# Fitting a helical minibinder to the charged surface of a bacterial protein

An arginine stood out on the target's surface, flanked in the starting model by a row of binder aspartates. The target was a pyridoxamine 5'-phosphate oxidase N-terminal domain-containing protein from a Chloroflexota bacterium, and its partner was a 64-residue minibinder. All structures and outcomes here came from computer prediction, and none was measured in an assay.

Target sequence: MFDNDTRTLLEKPLIARLATHGHDGYPHVVPVWFMLDGNDVMFISERDARKVKNITANSKAAVTIGGDSDANRGYMIKGECTVEEDVDFGWLKRITYHYEDKEQADKDIAEWSQDDMIAIRMRPSRVITVY

Starting binder: METNEEKKQRRIKKLLRLLRHRYGEEGYARVYGEIKETLEEVEEMETGWEDDLDDLLDKYLPYI

The predicted pose of the binder on its target:
Amino acid sequence: MFDNDTRTLLEKPLIARLATHGHDGYPHVVPVWFMLDGNDVMFISERDARKVKNITANSKAAVTIGGDSDANRGYMIKGECTVEEDVDFGWLKRITYHYEDKEQADKDIAEWSQDDMIAIRMRPSRVITVY
Amino acid sequence: METNEEKKQRRIKKLLRLLRHRYGEEGYARVYGEIKETLEEVEEMETGWEDDLDDLLDKYLPYI
């Protein structure tokens, strides 16, 4: 699904924008942290978040990554999302350490693990280069 | 079984805890002032309050 150059870029802690089907007829789009898991795109979320309700009702979603004004390229990824229980907060930990330094990540993980934190798995069907 | 009112109060309590964590005590006072009217409306609503709380989560706690 991802070639080596794409994978190299997508392994950086970039801010992604996740688009889901809003229940009110408008698209819902929010910034998120992400990491790759093989060919899948992983996100963390609290279970109460609107994006979780949206993907539960309609699993089709899109995410854009990169393509900022000074970036060489970006990607749009279309796929289907599922909610997964985050065993031992493994995805919470991996993603938070990926985006924050250790001192801040330790504090956030300790706080957020008191809540019903889950993982979202997007299984891509298309990866589109965006400039 | 959690009642609708119990769910609302649990979600409000969690929201405020996460805001205090993210913004610290001084930032929390500012943010609380910004959302106070919305929370007052939510407290009076029997239904429909989830959309208002979801909007606050999106605005203040976007990465998770």

The binder's first helix faced mostly acidic target residues, its third helix lay beside that arginine, Arg50, and its tail reached a nonpolar patch. Each variant made one or more swaps in the best design so far and was compared with it.

## The first helix and its acidic neighbors

H21R replaced a binder histidine that rested against the target's Lys107 and Glu111 and hydrogen-bonded to Asp108. The variant ranked worse. The arginine reached toward the target's Gln114 and Asp115, leaving Asp108 behind, while binder Arg17 lost its salt bridge to Glu111. The added charge apparently did not repay the disturbance.

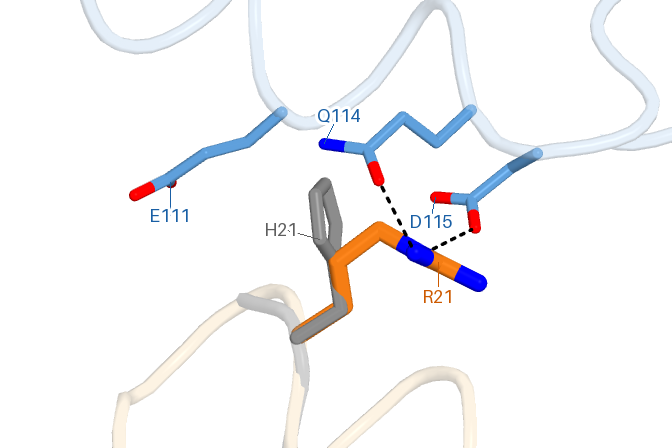
H21R near target Glu111, Gln114 and Asp115, with the old binder laid onto the new pose, the old side chain gray, the new one orange and target residues blue. Throughout, dashed lines are the polar contacts of just the one model drawn; a bond that most other predictions lack is treated as absent in the text.

K14S/V31I changed binder Lys14, which formed salt bridges with the target's Glu46 and Asp48 and touched Asp115, and Val31, a second-helix residue with no steady target contact. The pair was predicted to bind better and was carried forward. Ser14 hydrogen-bonded to Asp115, Ile31 stayed off the interface, and binder Lys7 picked up Asp48. The smaller residue may have let its neighbors settle differently, but neither swap was tested alone.

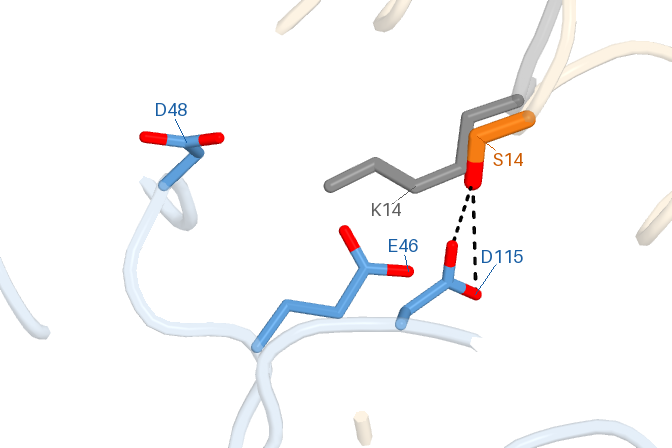
K14S beside target Glu46, Asp48 and Asp115.

## Both helices and the tail

In R10N/D54H, binder Arg10 had paired with the target's Asp48, and binder Asp54 with Arg50 and Lys53. This variant ranked far worse. Asn10 made no steady contact, while His54 packed and hydrogen-bonded along that stretch of the target without forming salt bridges. Losing complementary charges on both helices was the likely cost.

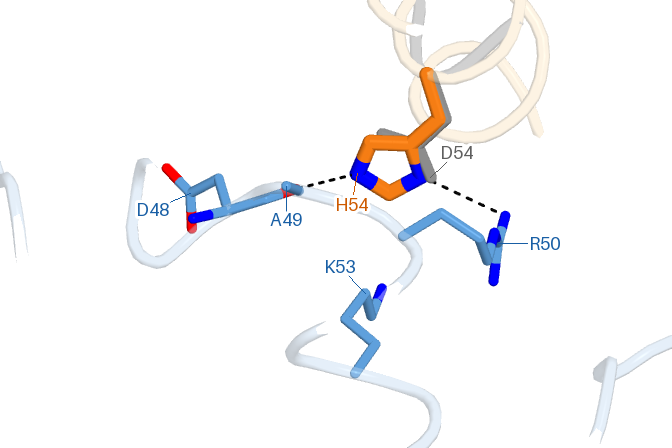
D54H among target Asp48, Ala49, Arg50 and Lys53.

L57D altered a third-helix leucine that only grazed the target's Glu46. Predicted binding was far worse, and the binder could no longer be placed with confidence. So light a contact did not explain the drop. The leucine may have supported the binder's fold, or the new carboxylate may have repelled Glu46.

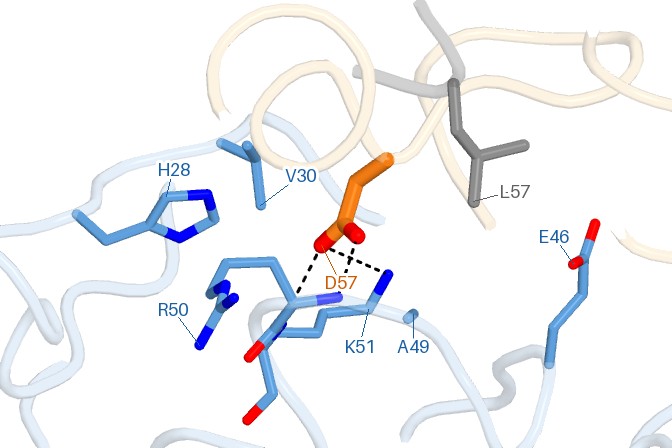
L57D with target His28, Val30, Glu46, Ala49, Arg50 and Lys51.

In the tail, Y63R exchanged a tyrosine that lay against the target's Ile15, Pro31, Val32 and Trp33. It ranked worse. Of those partners the arginine kept only Trp33, suggesting that a flexible, charged side chain covered this nonpolar patch poorly.

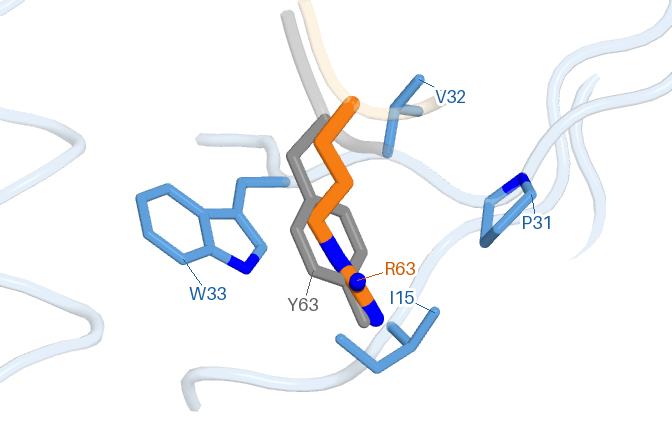
Y63R at target Ile15, Pro31, Val32 and Trp33.

Y63I put a branched hydrocarbon in place of the same tyrosine on the same patch. The ranking was about unchanged. Ile63 touched the target's Val32 and Trp33, and binder Pro62 settled against Pro31. Nonpolar character seemed to matter more here than an aromatic ring.

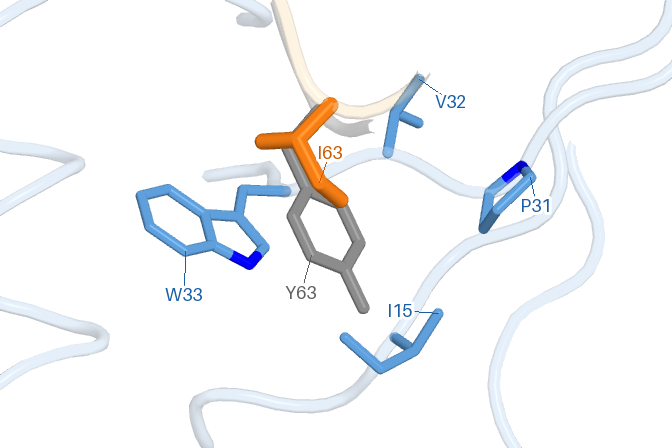
Y63I at target Ile15, Pro31, Val32 and Trp33.

R17Q/D58A involved binder Arg17, which formed salt bridges with the target's Glu111 and Asp115 and leaned on Gln114, and binder Asp58, which hydrogen-bonded to the target's His28. The variant was predicted to bind far worse. No reliable arrangement emerged, so new contacts could not be read. It plausibly lost an anchor on each helix, though either swap could have dominated.

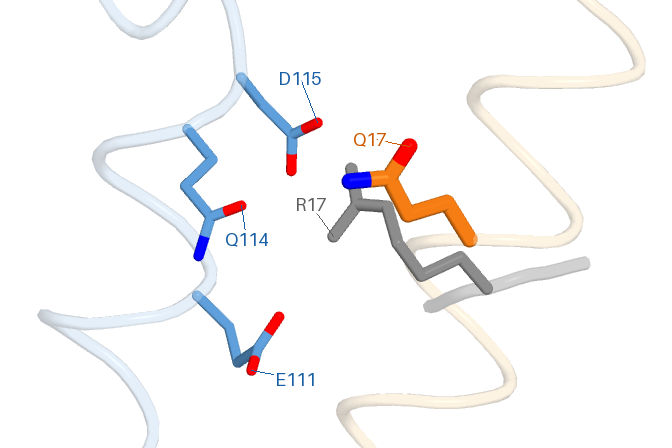
R17Q with target Glu111, Gln114 and Asp115.

R10H/D54E returned to binder Arg10, the partner of target Asp48, and binder Asp54, the partner of target Arg50 and Lys53. It ranked far worse. Glu54 preserved the aspartate's salt bridges, whereas His10 had no lasting contact and binder Lys7 also let go of Asp48. That pointed toward the missing arginine, although the longer glutamate may have contributed.

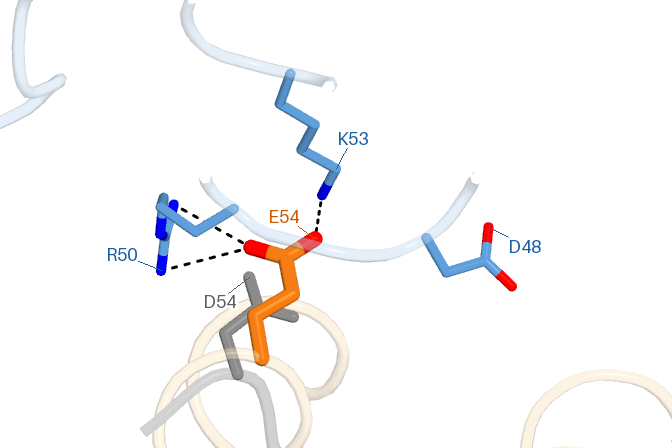
D54E beside target Asp48, Arg50 and Lys53.

R10N/D51G combined a swap of that same arginine with one at binder Asp51, which hydrogen-bonded to the target's His23 and paired with Arg50. The result was a far worse ranking. Asn10 did not engage Asp48, and Gly51 merely brushed Arg50. Besides removing a charge, glycine tends to loosen helices, so several costs may have added up.

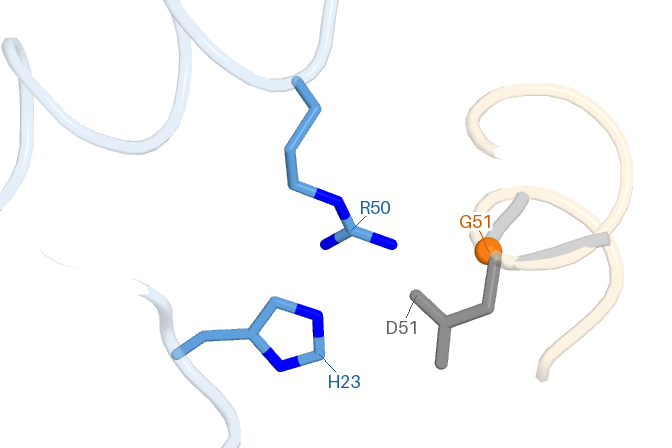
D51G near target His23 and Arg50.

Y63F removed just the hydroxyl from the tyrosine on the target's Ile15, Pro31, Val32 and Trp33. Predicted binding stayed about level, and the tyrosine was retained. Phenylalanine covered the same residues, which implied that the hydroxyl added little.

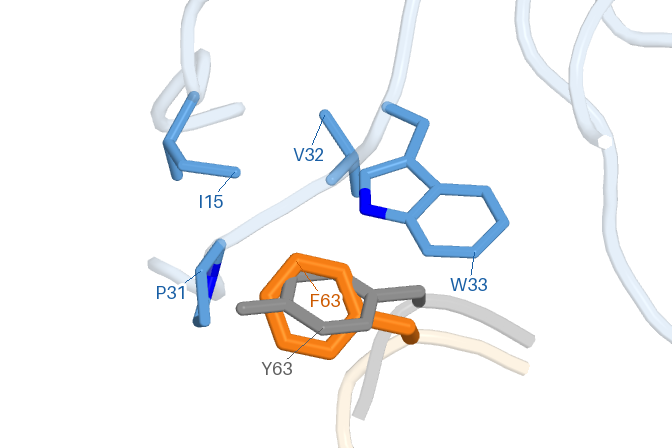
Y63F at target Ile15, Pro31, Val32 and Trp33.

On the third helix, E50W replaced a glutamate that formed a salt bridge with the target's Lys53. This variant ranked worse. The tryptophan made only glancing contact with the lysine, so its bulk probably offered little in exchange for the charge pair.

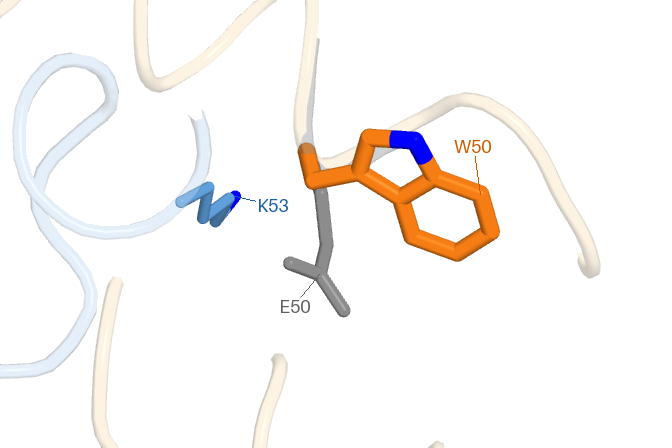
E50W beside target Lys53.

## Around the target's Asp108 and Trp112

H21Y/I64H changed binder His21, set against the target's Lys107, Asp108 and Glu111, and the terminal Ile64, which touched the target's Trp112 and Met117 while its backbone bonded to Ser45 and Glu46. The pair ranked about the same and was not kept. Tyr21 still hydrogen-bonded to Asp108. His64 lay against the target's Ile44, Trp112 and Met117 and hydrogen-bonded to Glu46. Each may have filled its predecessor's role, or a gain may have masked a loss.

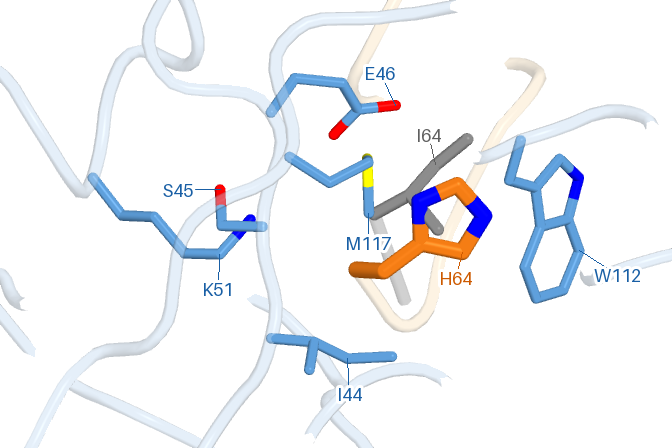
I64H among target Ile44, Ser45, Glu46, Lys51, Trp112 and Met117.

I64A trimmed the isoleucine resting on the target's Trp112 and Met117 to a methyl side chain. It was predicted to bind worse. Alanine lost that packing and the backbone hydrogen bonds, only skimming nearby residues. A larger side chain likely helped seat the end of the chain.

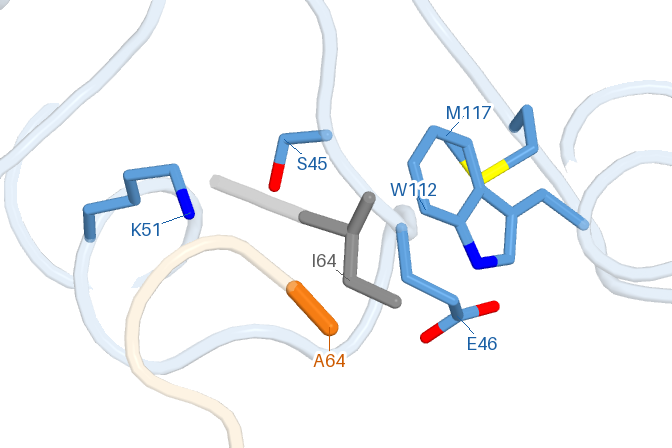
I64A with target Ser45, Glu46, Lys51, Trp112 and Met117.

In H21F/D51T, binder His21 had hydrogen-bonded to the target's Asp108, and binder Asp51 had engaged His23 and Arg50. The variant ranked far worse. Phe21 packed in the same area but could offer Asp108 no hydrogen bond, and Thr51 held Arg50 only through its backbone. Either polar loss could have been responsible, and each echoed an earlier variant that ranked lower.

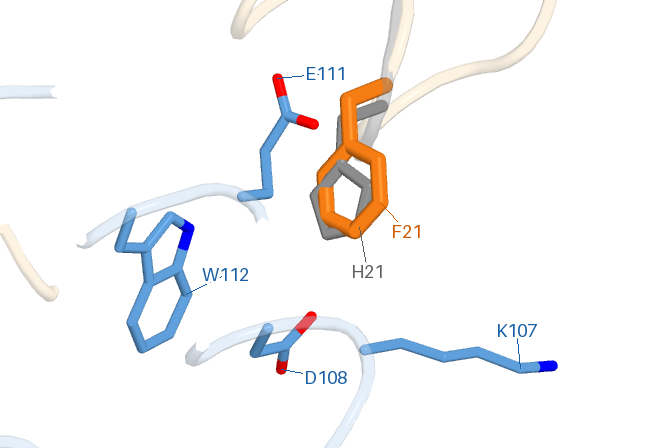
H21F near target Lys107, Asp108, Glu111 and Trp112.

## Around the target's Asp48 and Arg50

N4E/D51E changed binder Asn4, which had no steady target contact, and lengthened the aspartate facing the target's His23 and Arg50. The ranking hardly moved. Glu4 stayed off the interface and Glu51 kept both partners, consistent with position 51 accepting an acid of either length.

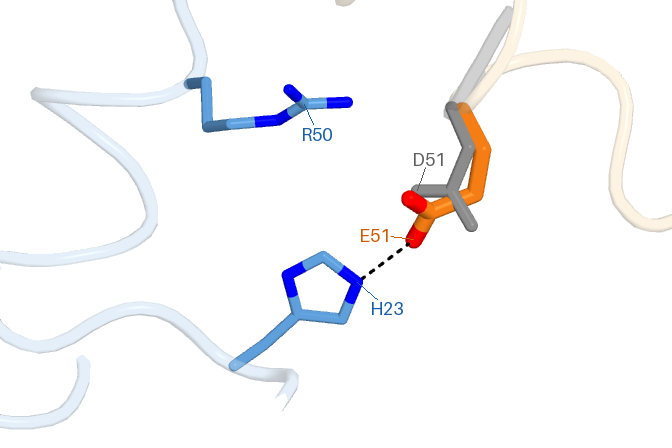
D51E beside target His23 and Arg50.

S14R/A29E replaced the binder serine bonded to the target's Asp115 and a second-helix alanine with no lasting target contact. Predicted binding was about the same, so Ser14 stayed. Arg14 paired with Asp115 and touched Glu46, while Glu29 found no partner. Position 14 apparently tolerated a long cation, which cautioned against crediting the earlier gain to small size alone.

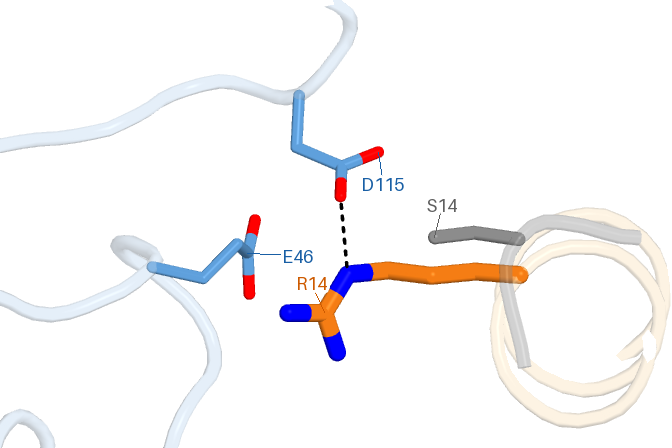
S14R near target Glu46 and Asp115.

K7F exchanged a first-helix lysine that formed a salt bridge with the target's Asp48. It ranked better and became the best design so far. Phe7 lay against Asp48, which still had binder Arg10 as a charge partner, and binder Asp55 and Asp58 gained salt bridges to the target's Arg50. Exposed salt bridges often contribute little, so trading this one for packing may have seated both helices more favorably.

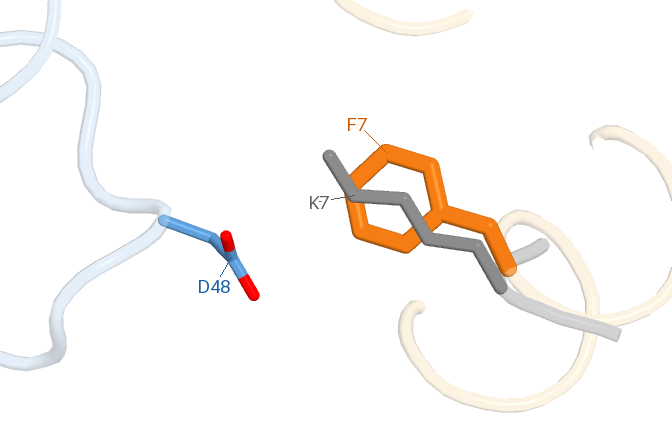
K7F beside target Asp48.

D58I replaced a binder aspartate that touched and hydrogen-bonded to the target's His28 and paired with Arg50. The variant was predicted to bind worse. Ile58 met the target's Val30 instead, and binder Asp54 lost its salt bridges to Arg50 and Lys53. The nonpolar contact seemingly could not offset the disrupted polar network.

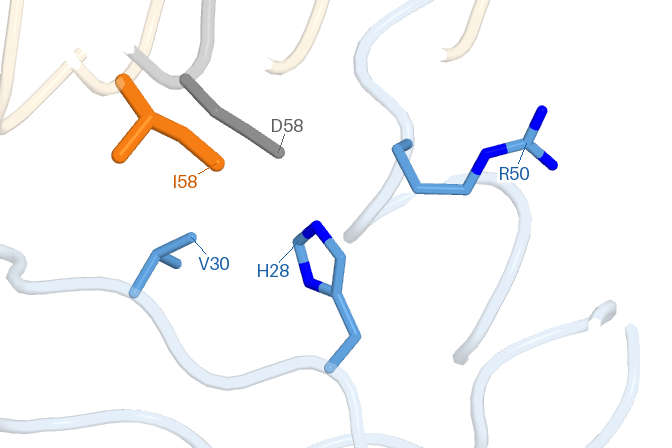
D58I with target His28, Val30 and Arg50.

## The whole interface

The best design overall carried K7F/K14S/V31I. It ranked better than the start, and its interface was predicted with confidence.

Final binder: METNEEFKQRRIKSLLRLLRHRYGEEGYARIYGEIKETLEEVEEMETGWEDDLDDLLDKYLPYI

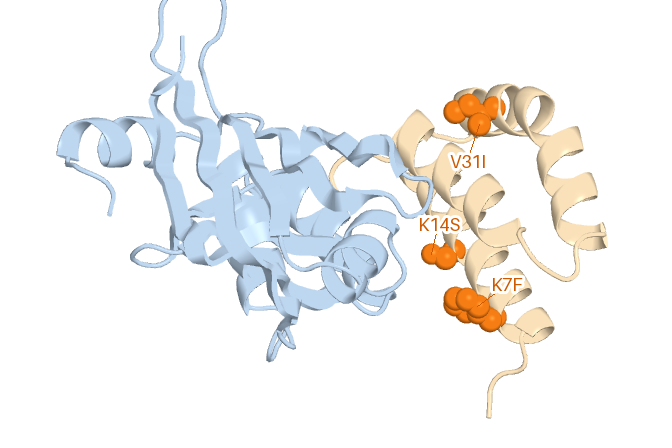
The final complex, with the target pale blue, the binder pale orange and side chains that differ from the start as orange spheres.

The predictions favored acids along the binder's third helix, at positions 50, 51, 54 and 58, facing the target's Arg50, Lys53, His23 and His28. On the first helix they favored Arg10 opposite the target's Asp48, Arg17 opposite Glu111 and Asp115, and a hydrogen-bonding ring at 21 for Asp108. Single swaps supported the original residues at 21, 50 and 58, whereas the evidence for 10, 17, 51 and 54 came only from pairs.

For packing, the predictions preferred phenylalanine over lysine at binder position 7, leucine over aspartate at 57, a sizable hydrophobic side chain at 63, and enough bulk at 64 to reach the target's Trp112. Position 14 appeared to accept serine or arginine. The changes to avoid, by these predictions, were arginine at 21 or 63, an acid at 57, alanine at 64, removal of Arg10 or Arg17, and trading the third helix's paired acids for uncharged side chains.